A methionine juts from the middle of a short, greasy helix on the target, a carrier domain-containing protein from Betaproteobacteria. Acidic side chains lie toward both ends of that helix, and an 86-residue minibinder is modeled against it. The structures here are computed rather than measured, so read every effect on binding as a prediction.

Target sequence: MDAGAKQKLREFLKESLGKLGDHKDFSDSDSIFISGRLDSFSMMNLIMYLEESCGVDFSDFDFDVDLVDSVNDIEALVDSRR

Starting binder sequence: STPKERIARFVKIFMGILERLPSSPEQIRRMGELLIELMEEMAEKDPRLEGVVRDFKEAFAEIMERGEFELVEELLERALERLDEL

Here is the predicted structure of the unmutated complex.
């Protein structure tokens, strides 16, 4: 996952958090969904973003929420599906 | 992927989220609305989907109105079965 795409991902997550009133910073290793900072709807929205913007194909494996719980998790997922 | 395959994928994703994350009634409603929006977009590309989409929208609205949120997973499973029959 290139640096530009990773930065856009951070901005997407920051915007999603902001819509829920959460303006705290986060690191690439921070749990975003399992920690409860983002909700179920935001996760579904993120997955649509990943298909459209990063070309991730979710059709060929069992989806698990752990796969997208941090920037680092998402980067690993995108890299495994390139 | 085909319009049908994309709907099926997001139905499965919705089911997976419900299994792992606590979801309030409002979050379930918003996820259903997001899925319906995708379904309508896909039915524009494949008219065979129009019946499945219509039936899903009606059933989901009834579930939300009656507060029967536990039935959403069953509705999602039935949608997958309908898609397989096309």
């Amino acid at each position: 996952m290139d640096a530009g795409a990773k930065q856009k991902l951070r901005e997407f997550l920051k915007e999603s958090l902001g819509k829920l009133g959460d303006h705290k910073d986060f690191s690439d290793s921070d749990s975003i969904f399992i920690s409860g900072r983002l909700d179920s709807f935001s996760m579904m929205n993120l997955i649509m973003y990943l298909e459209e913007s990063c070309g991730v194909d979710f059709s060929d494996f069992d989806f698990d929420v752990d796969l997208v719980d941090s920037v680092n998790d998402i980067e690993a997922l995108v890299d495994s599906r390139r | 992927s085909t319009p049908k395959e994309r709907i099926a994928r997001f139905v499965k994703i919705f089911m997976g989220i419900l299994e792992r994350l606590p979801s309030s009634p409002e979050q379930i409603r918003r996820m259903g609305e997001l899925l319906i929006e995708l379904m309508e977009e896909m039915a524009e590309k494949d008219p065979r989907l129009e019946g499945v989409v219509r039936d899903f929208k009606e059933a989901f609205a009834e579930i939300m109105e009656r507060g029967e949120f536990e039935l959403v997973e069953e509705l999602l499973e039935r949608a997958l079965e309908r898609l397989d029959e096309l």

That methionine is the target's Met44, with Phe41, Met43, Ile47 and Met48 nearby. The binder covers this patch with its first two helices and the loop between them. Each candidate is built from, and compared with, the working design, meaning the best so far.

What happens with glutamate in place of Ile13, on the binder's first helix? The candidate ranks far worse. Isoleucine rests against the target's Ile47. Glutamate still reaches it, but brings a negative charge onto a nonpolar surface and close to the target's Glu51, a likely double penalty. The binder's Arg6 also loses its salt bridges to Glu51 and Glu52.

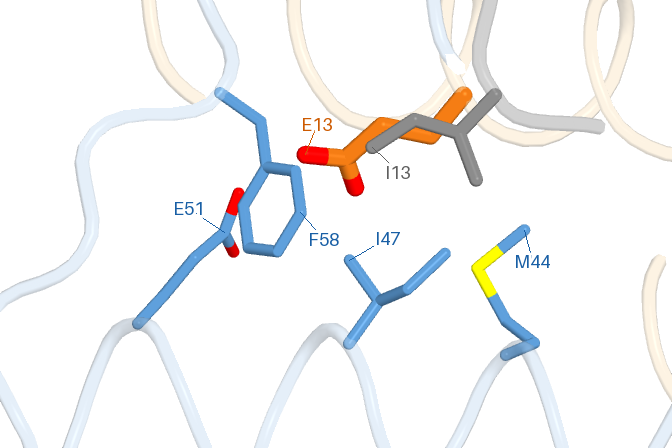
Glutamate in place of Ile13 near the target's Met44, Ile47, Glu51 and Phe58, with the old side chain gray, the new one orange and target residues blue. Each close-up shows one of several predicted models, with close polar atoms joined by dashes; the discussion ignores those that don't recur across predictions.

How does serine fare in place of Leu38, on the second helix? It scores below the working design. Leucine lies against the target's Met48, which the short, polar serine only grazes. Lost nonpolar cover is a plausible cause, though salt bridges elsewhere shift too.

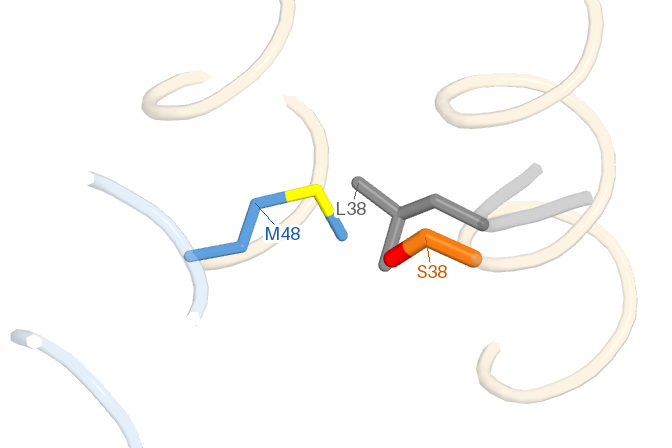
Serine in place of Leu38, with the target's Met48.

And tyrosine in place of Phe14, on the first helix? The ranking hardly moves. Either ring leans on the target's Met44, and the added hydroxyl finds no partner on the target, so the starting design stays.

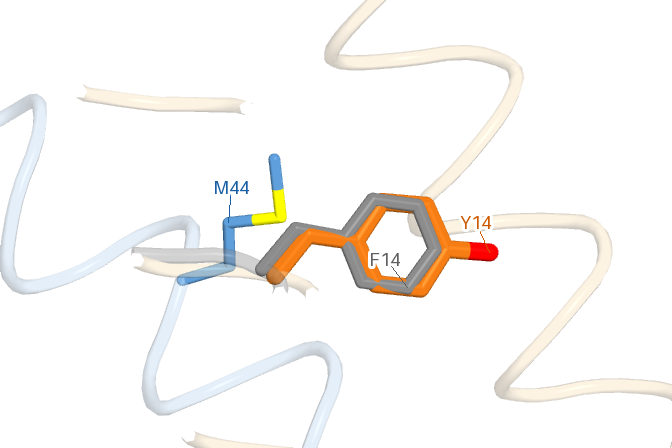
Tyrosine in place of Phe14, with the target's Met44.

What about leucine in place of both Phe10, on the first helix, and Gln27, on the second? Predicted binding is weaker. Phe10 spans the target's Ile47, Met48 and Glu51, whereas the smaller leucine meets Met44 and Met48. Position 27 touches the target's Asp39 as before. Reduced reach at position 10 may matter, but the two changes cannot be judged separately.

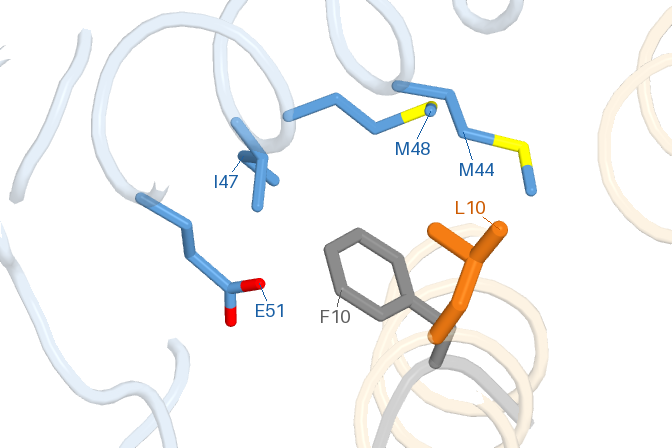
Leucine in place of Phe10, with the target's Met44, Ile47, Met48 and Glu51.

What does lysine do in place of Phe10, on its own? It scores about level with the working design and is not kept. Lysine gives up the target's Ile47 and Met48, lays its chain on Met44 and pairs with Glu51, while the binder's Arg6 loses its salt bridges. The new pairing may offset those losses, so a ring is apparently not the only workable choice here.

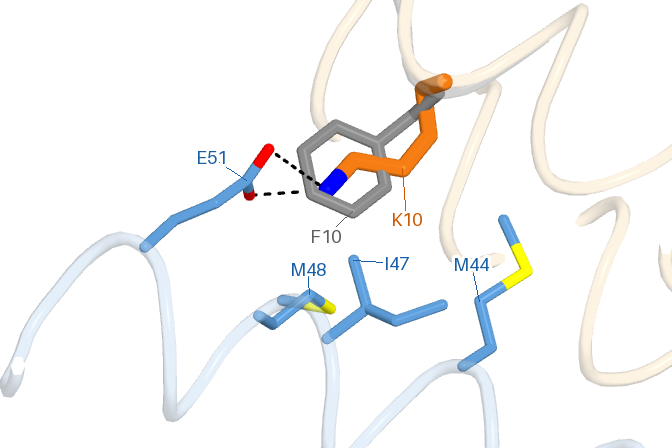
Lysine in place of Phe10, with the target's Met44, Ile47, Met48 and Glu51.

How does the binder respond to tryptophan in place of Phe10, with valine in place of Gln27? This candidate outperforms the working design in silico, and both changes carry forward. Tryptophan's broad ring covers the target's Met44, Ile47 and Met48 together. Valine retains the contact with Asp39 and adds Ser40 and Phe41. Both plausibly improve the fit over the helix, though neither can claim the gain alone.

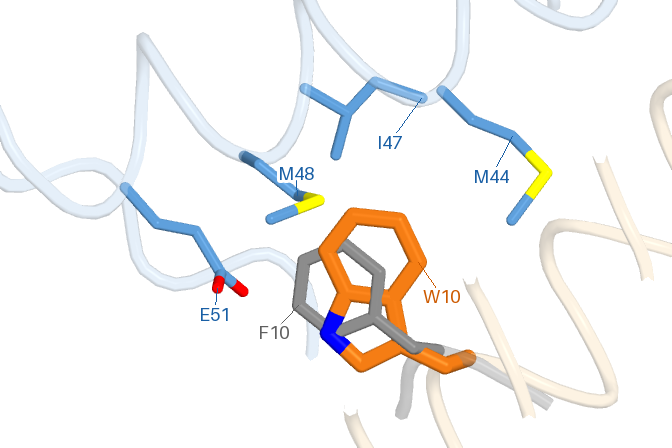
Tryptophan in place of Phe10, with the target's Met44, Ile47, Met48 and Glu51.

What follows from phenylalanine in place of Leu21 and leucine in place of Ser23, both in the binder's loop? The pair ranks far worse. In the working design, Leu21 nestles among the target's Phe33, Ile34, Met43 and Val65, and Ser23 hydrogen-bonds to Ser40. A ring might crowd that pocket, and leucine has no hydroxyl to offer. The candidate cannot be placed on the target with confidence, however, so these remain guesses.

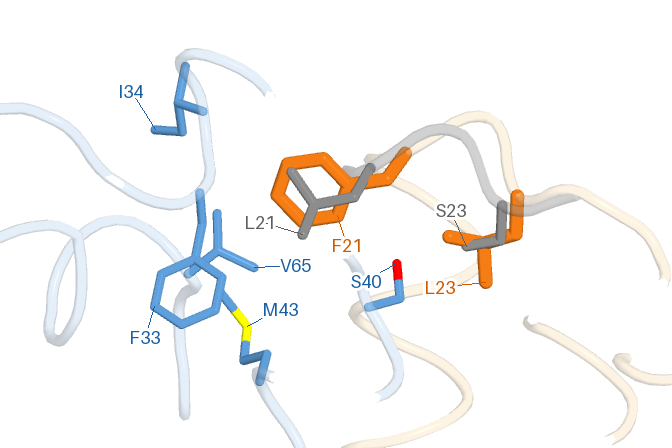
Phenylalanine in place of Leu21 and leucine in place of Ser23, laid onto the earlier design's pose, with the target's Phe33, Ile34, Ser40, Met43 and Val65.

And if glutamate alone goes in place of Leu21? Predicted binding is much weaker. Glutamate hydrogen-bonds to the target's Ser40 but abandons the nonpolar pocket that leucine fills. An exposed hydrogen bond, which competes with water, seems poor payment for that burial.

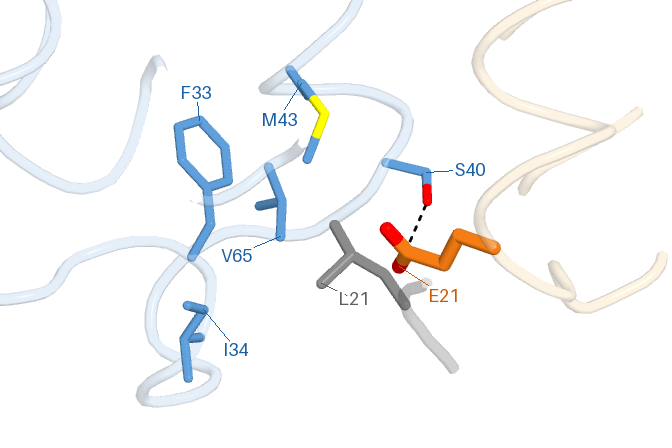
Glutamate in place of Leu21, with the target's Phe33, Ile34, Ser40, Met43 and Val65.

What comes of phenylalanine in place of Leu34, on the second helix? It scores above the working design and takes over that role. The target partners remain Phe41, Met44 and Met48, so no new contact explains the gain, and the binder's Arg9 even loses a salt bridge to Asp57. Perhaps the flat ring fits more closely, since aromatic rings pair well with each other and with methionine sulfur.

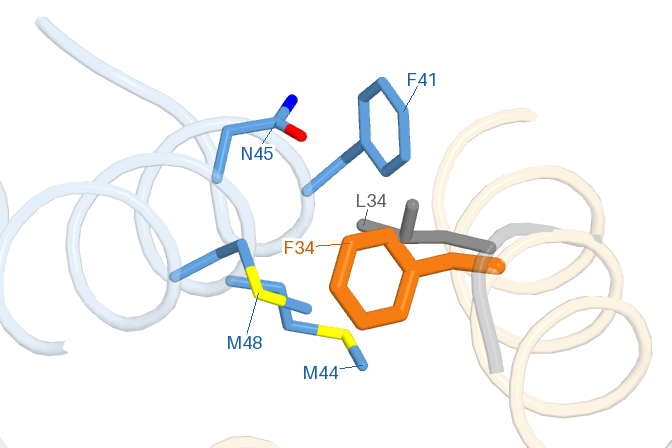
Phenylalanine in place of Leu34, with the target's Phe41, Met44, Asn45 and Met48.

Does anything shift with lysine in place of Arg30, a turn earlier on that helix? Predicted binding is essentially unchanged, and arginine stays. Both side chains are long and positively charged, and both lie against the target's Phe41, which probably makes them interchangeable.

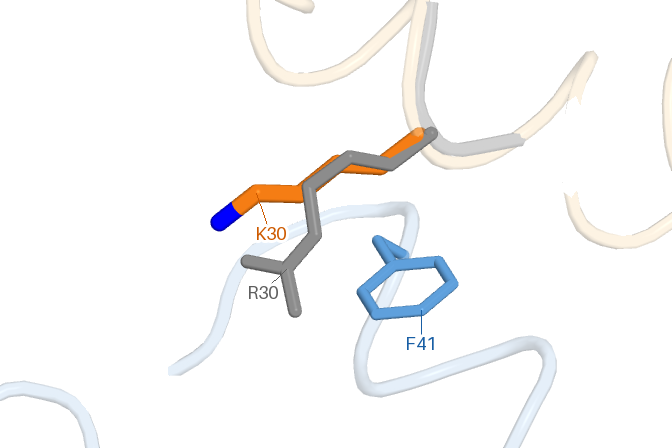
Lysine in place of Arg30, with the target's Phe41.

Where do glutamate in place of Arg9 and methionine in place of Ile17, both on the first helix, leave the binder? They leave it scoring far below the working design. Glutamate preserves the contacts with the target's Phe58 and Ser59, but sits near the negative Glu51 and Asp57. Methionine keeps Ser40 and Met43 and adds Met44. Repulsion is a natural suspect, yet the methionine may share the blame.

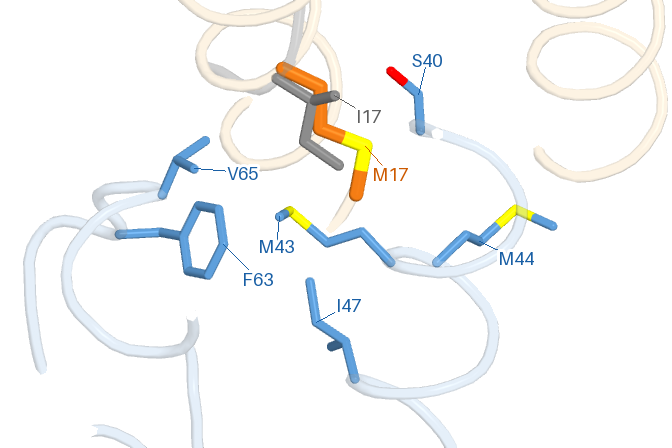
Methionine in place of Ile17, with the target's Ser40, Met43, Met44, Ile47, Phe63 and Val65.

What of leucine in place of Arg30? It underperforms by a wide margin in silico. Leucine touches the target's Phe41 just as arginine does, so the contacts do not account for the drop. Since lysine is tolerated, a long, positive side chain may be what counts, beside an aromatic ring on an acidic target.

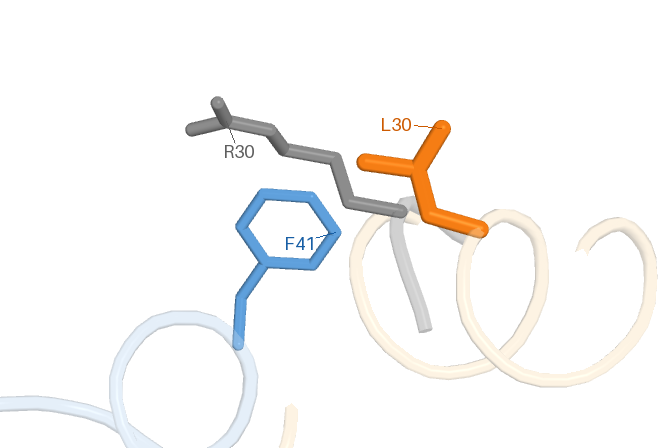
Leucine in place of Arg30, with the target's Phe41.

How do glutamate in place of Arg6, on the first helix, and glycine in place of Ser23 work out? Together they rank far worse. Arg6's salt bridge to the target's Glu51 and Ser23's hydrogen bond to Ser40 both vanish, and neither replacement makes a lasting contact. Glycine may also loosen the loop. With polar links gone at both ends of the helix, the cost cannot be assigned to either.

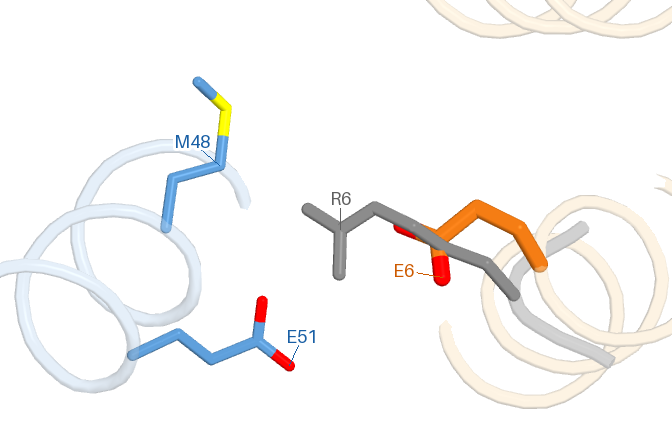
Glutamate in place of Arg6, with the target's Met48 and Glu51.

What is the effect of tyrosine in place of Arg30, with leucine back in place of Phe34? Predicted binding comes out far weaker. Both positions leave the target's Phe41. Tyrosine merely brushes Met44, Asn45 and Met48, and leucine is only lightly in touch with the two methionines. The second helix appears to have slipped, though either change could contribute.

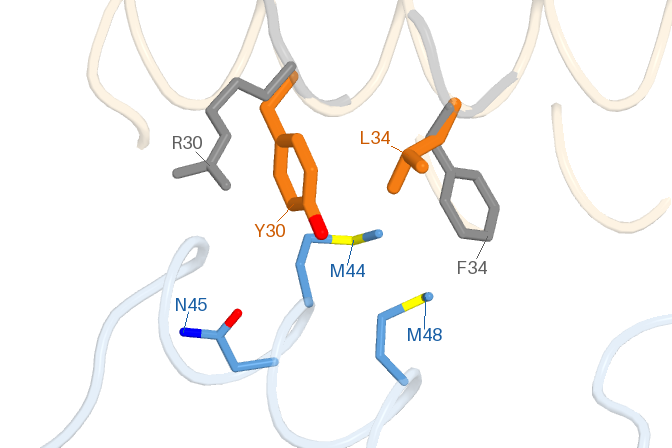
Tyrosine in place of Arg30 and leucine in place of Phe34, with the old binder laid onto the new pose, near the target's Met44, Asn45 and Met48.

How does phenylalanine do in place of Leu38? The candidate ranks worse. By now Leu38 has no persistent contact with the target, and the ring makes none either. The binder's Arg6 loses its salt bridge to Glu51, so the cause may be indirect, perhaps in how the binder's helices fit together.

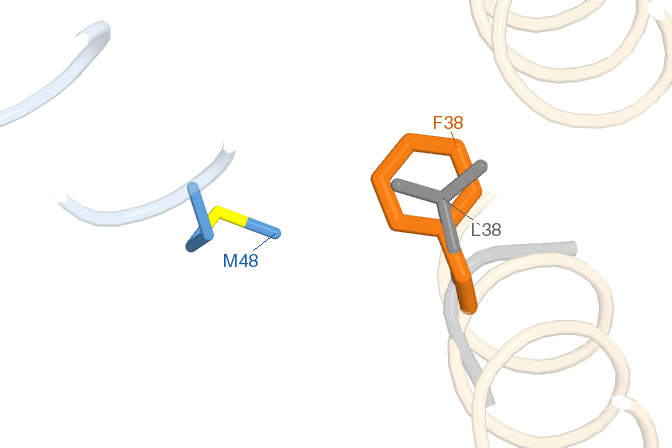
Phenylalanine in place of Leu38, with the target's Met48.

What happens with alanine in place of Arg9? Predicted binding is stronger, and the change is kept. Arginine lies against the target's Phe58 and Ser59, while alanine touches only Ser59. The binder's Ile13 now reaches Phe58, however, and Trp10 rests against Glu51 and hydrogen-bonds to it. Removing a bulky side chain that no longer forms a salt bridge may let its neighbors settle in.

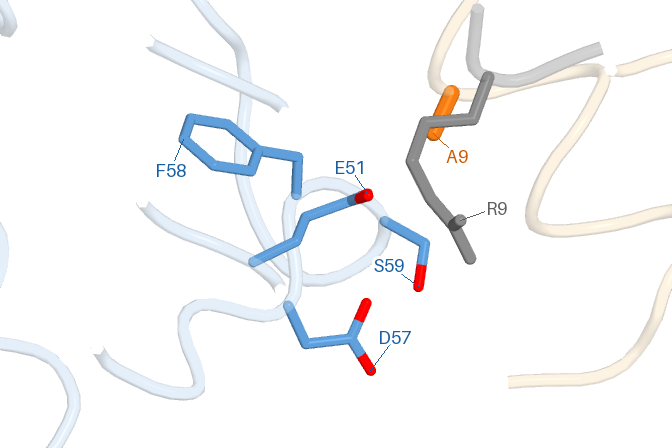
Alanine in place of Arg9, with the target's Glu51, Asp57, Phe58 and Ser59.

This candidate is the best overall, ranking far better than the start, with a confidently predicted interface. It carries Ala9, Trp10, Val27 and Phe34.

Final binder sequence: STPKERIAAWVKIFMGILERLPSSPEVIRRMGEFLIELMEEMAEKDPRLEGVVRDFKEAFAEIMERGEFELVEELLERALERLDEL

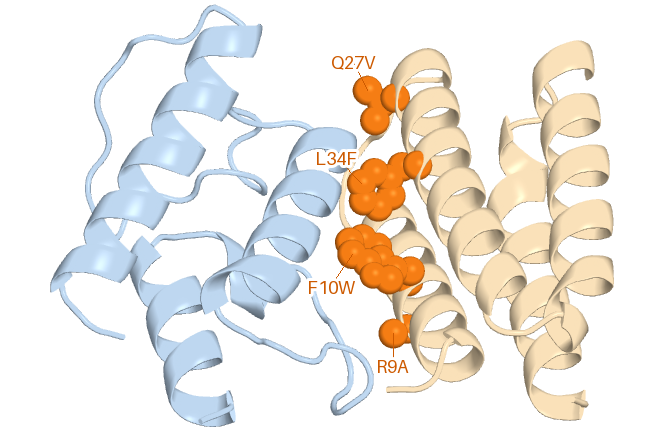
The whole final complex, with the target pale blue, the binder pale orange and side chains that differ from the start as orange spheres.

So what does this target want? The predictions favor nonpolar cover around its Met44, with the binder's Trp10 reaching across to Ile47 and Met48, and Phe34 meeting Phe41 and Met48. They favor aliphatic side chains at binder position 13, against Ile47, Phe58 and Phe63, and at 21, in the pocket beside Met43. The binder's Ile17, Val27 and Met31 complete the cover around the target's Ser40, though none is tested alone.

At the edges, the favored binder has a small residue at 9, arginine or lysine at 30, and leucine at 38. It keeps Arg6 paired with the target's Glu51, Ser23 bonded to Ser40, and the untested Arg20 paired with Asp64 and Asp66. The predictions argue against glutamate at 13 or 21, leucine at 30, and serine or phenylalanine at 38. Less directly, they also discourage negative charge at 6 or 9, facing the target's acidic rim.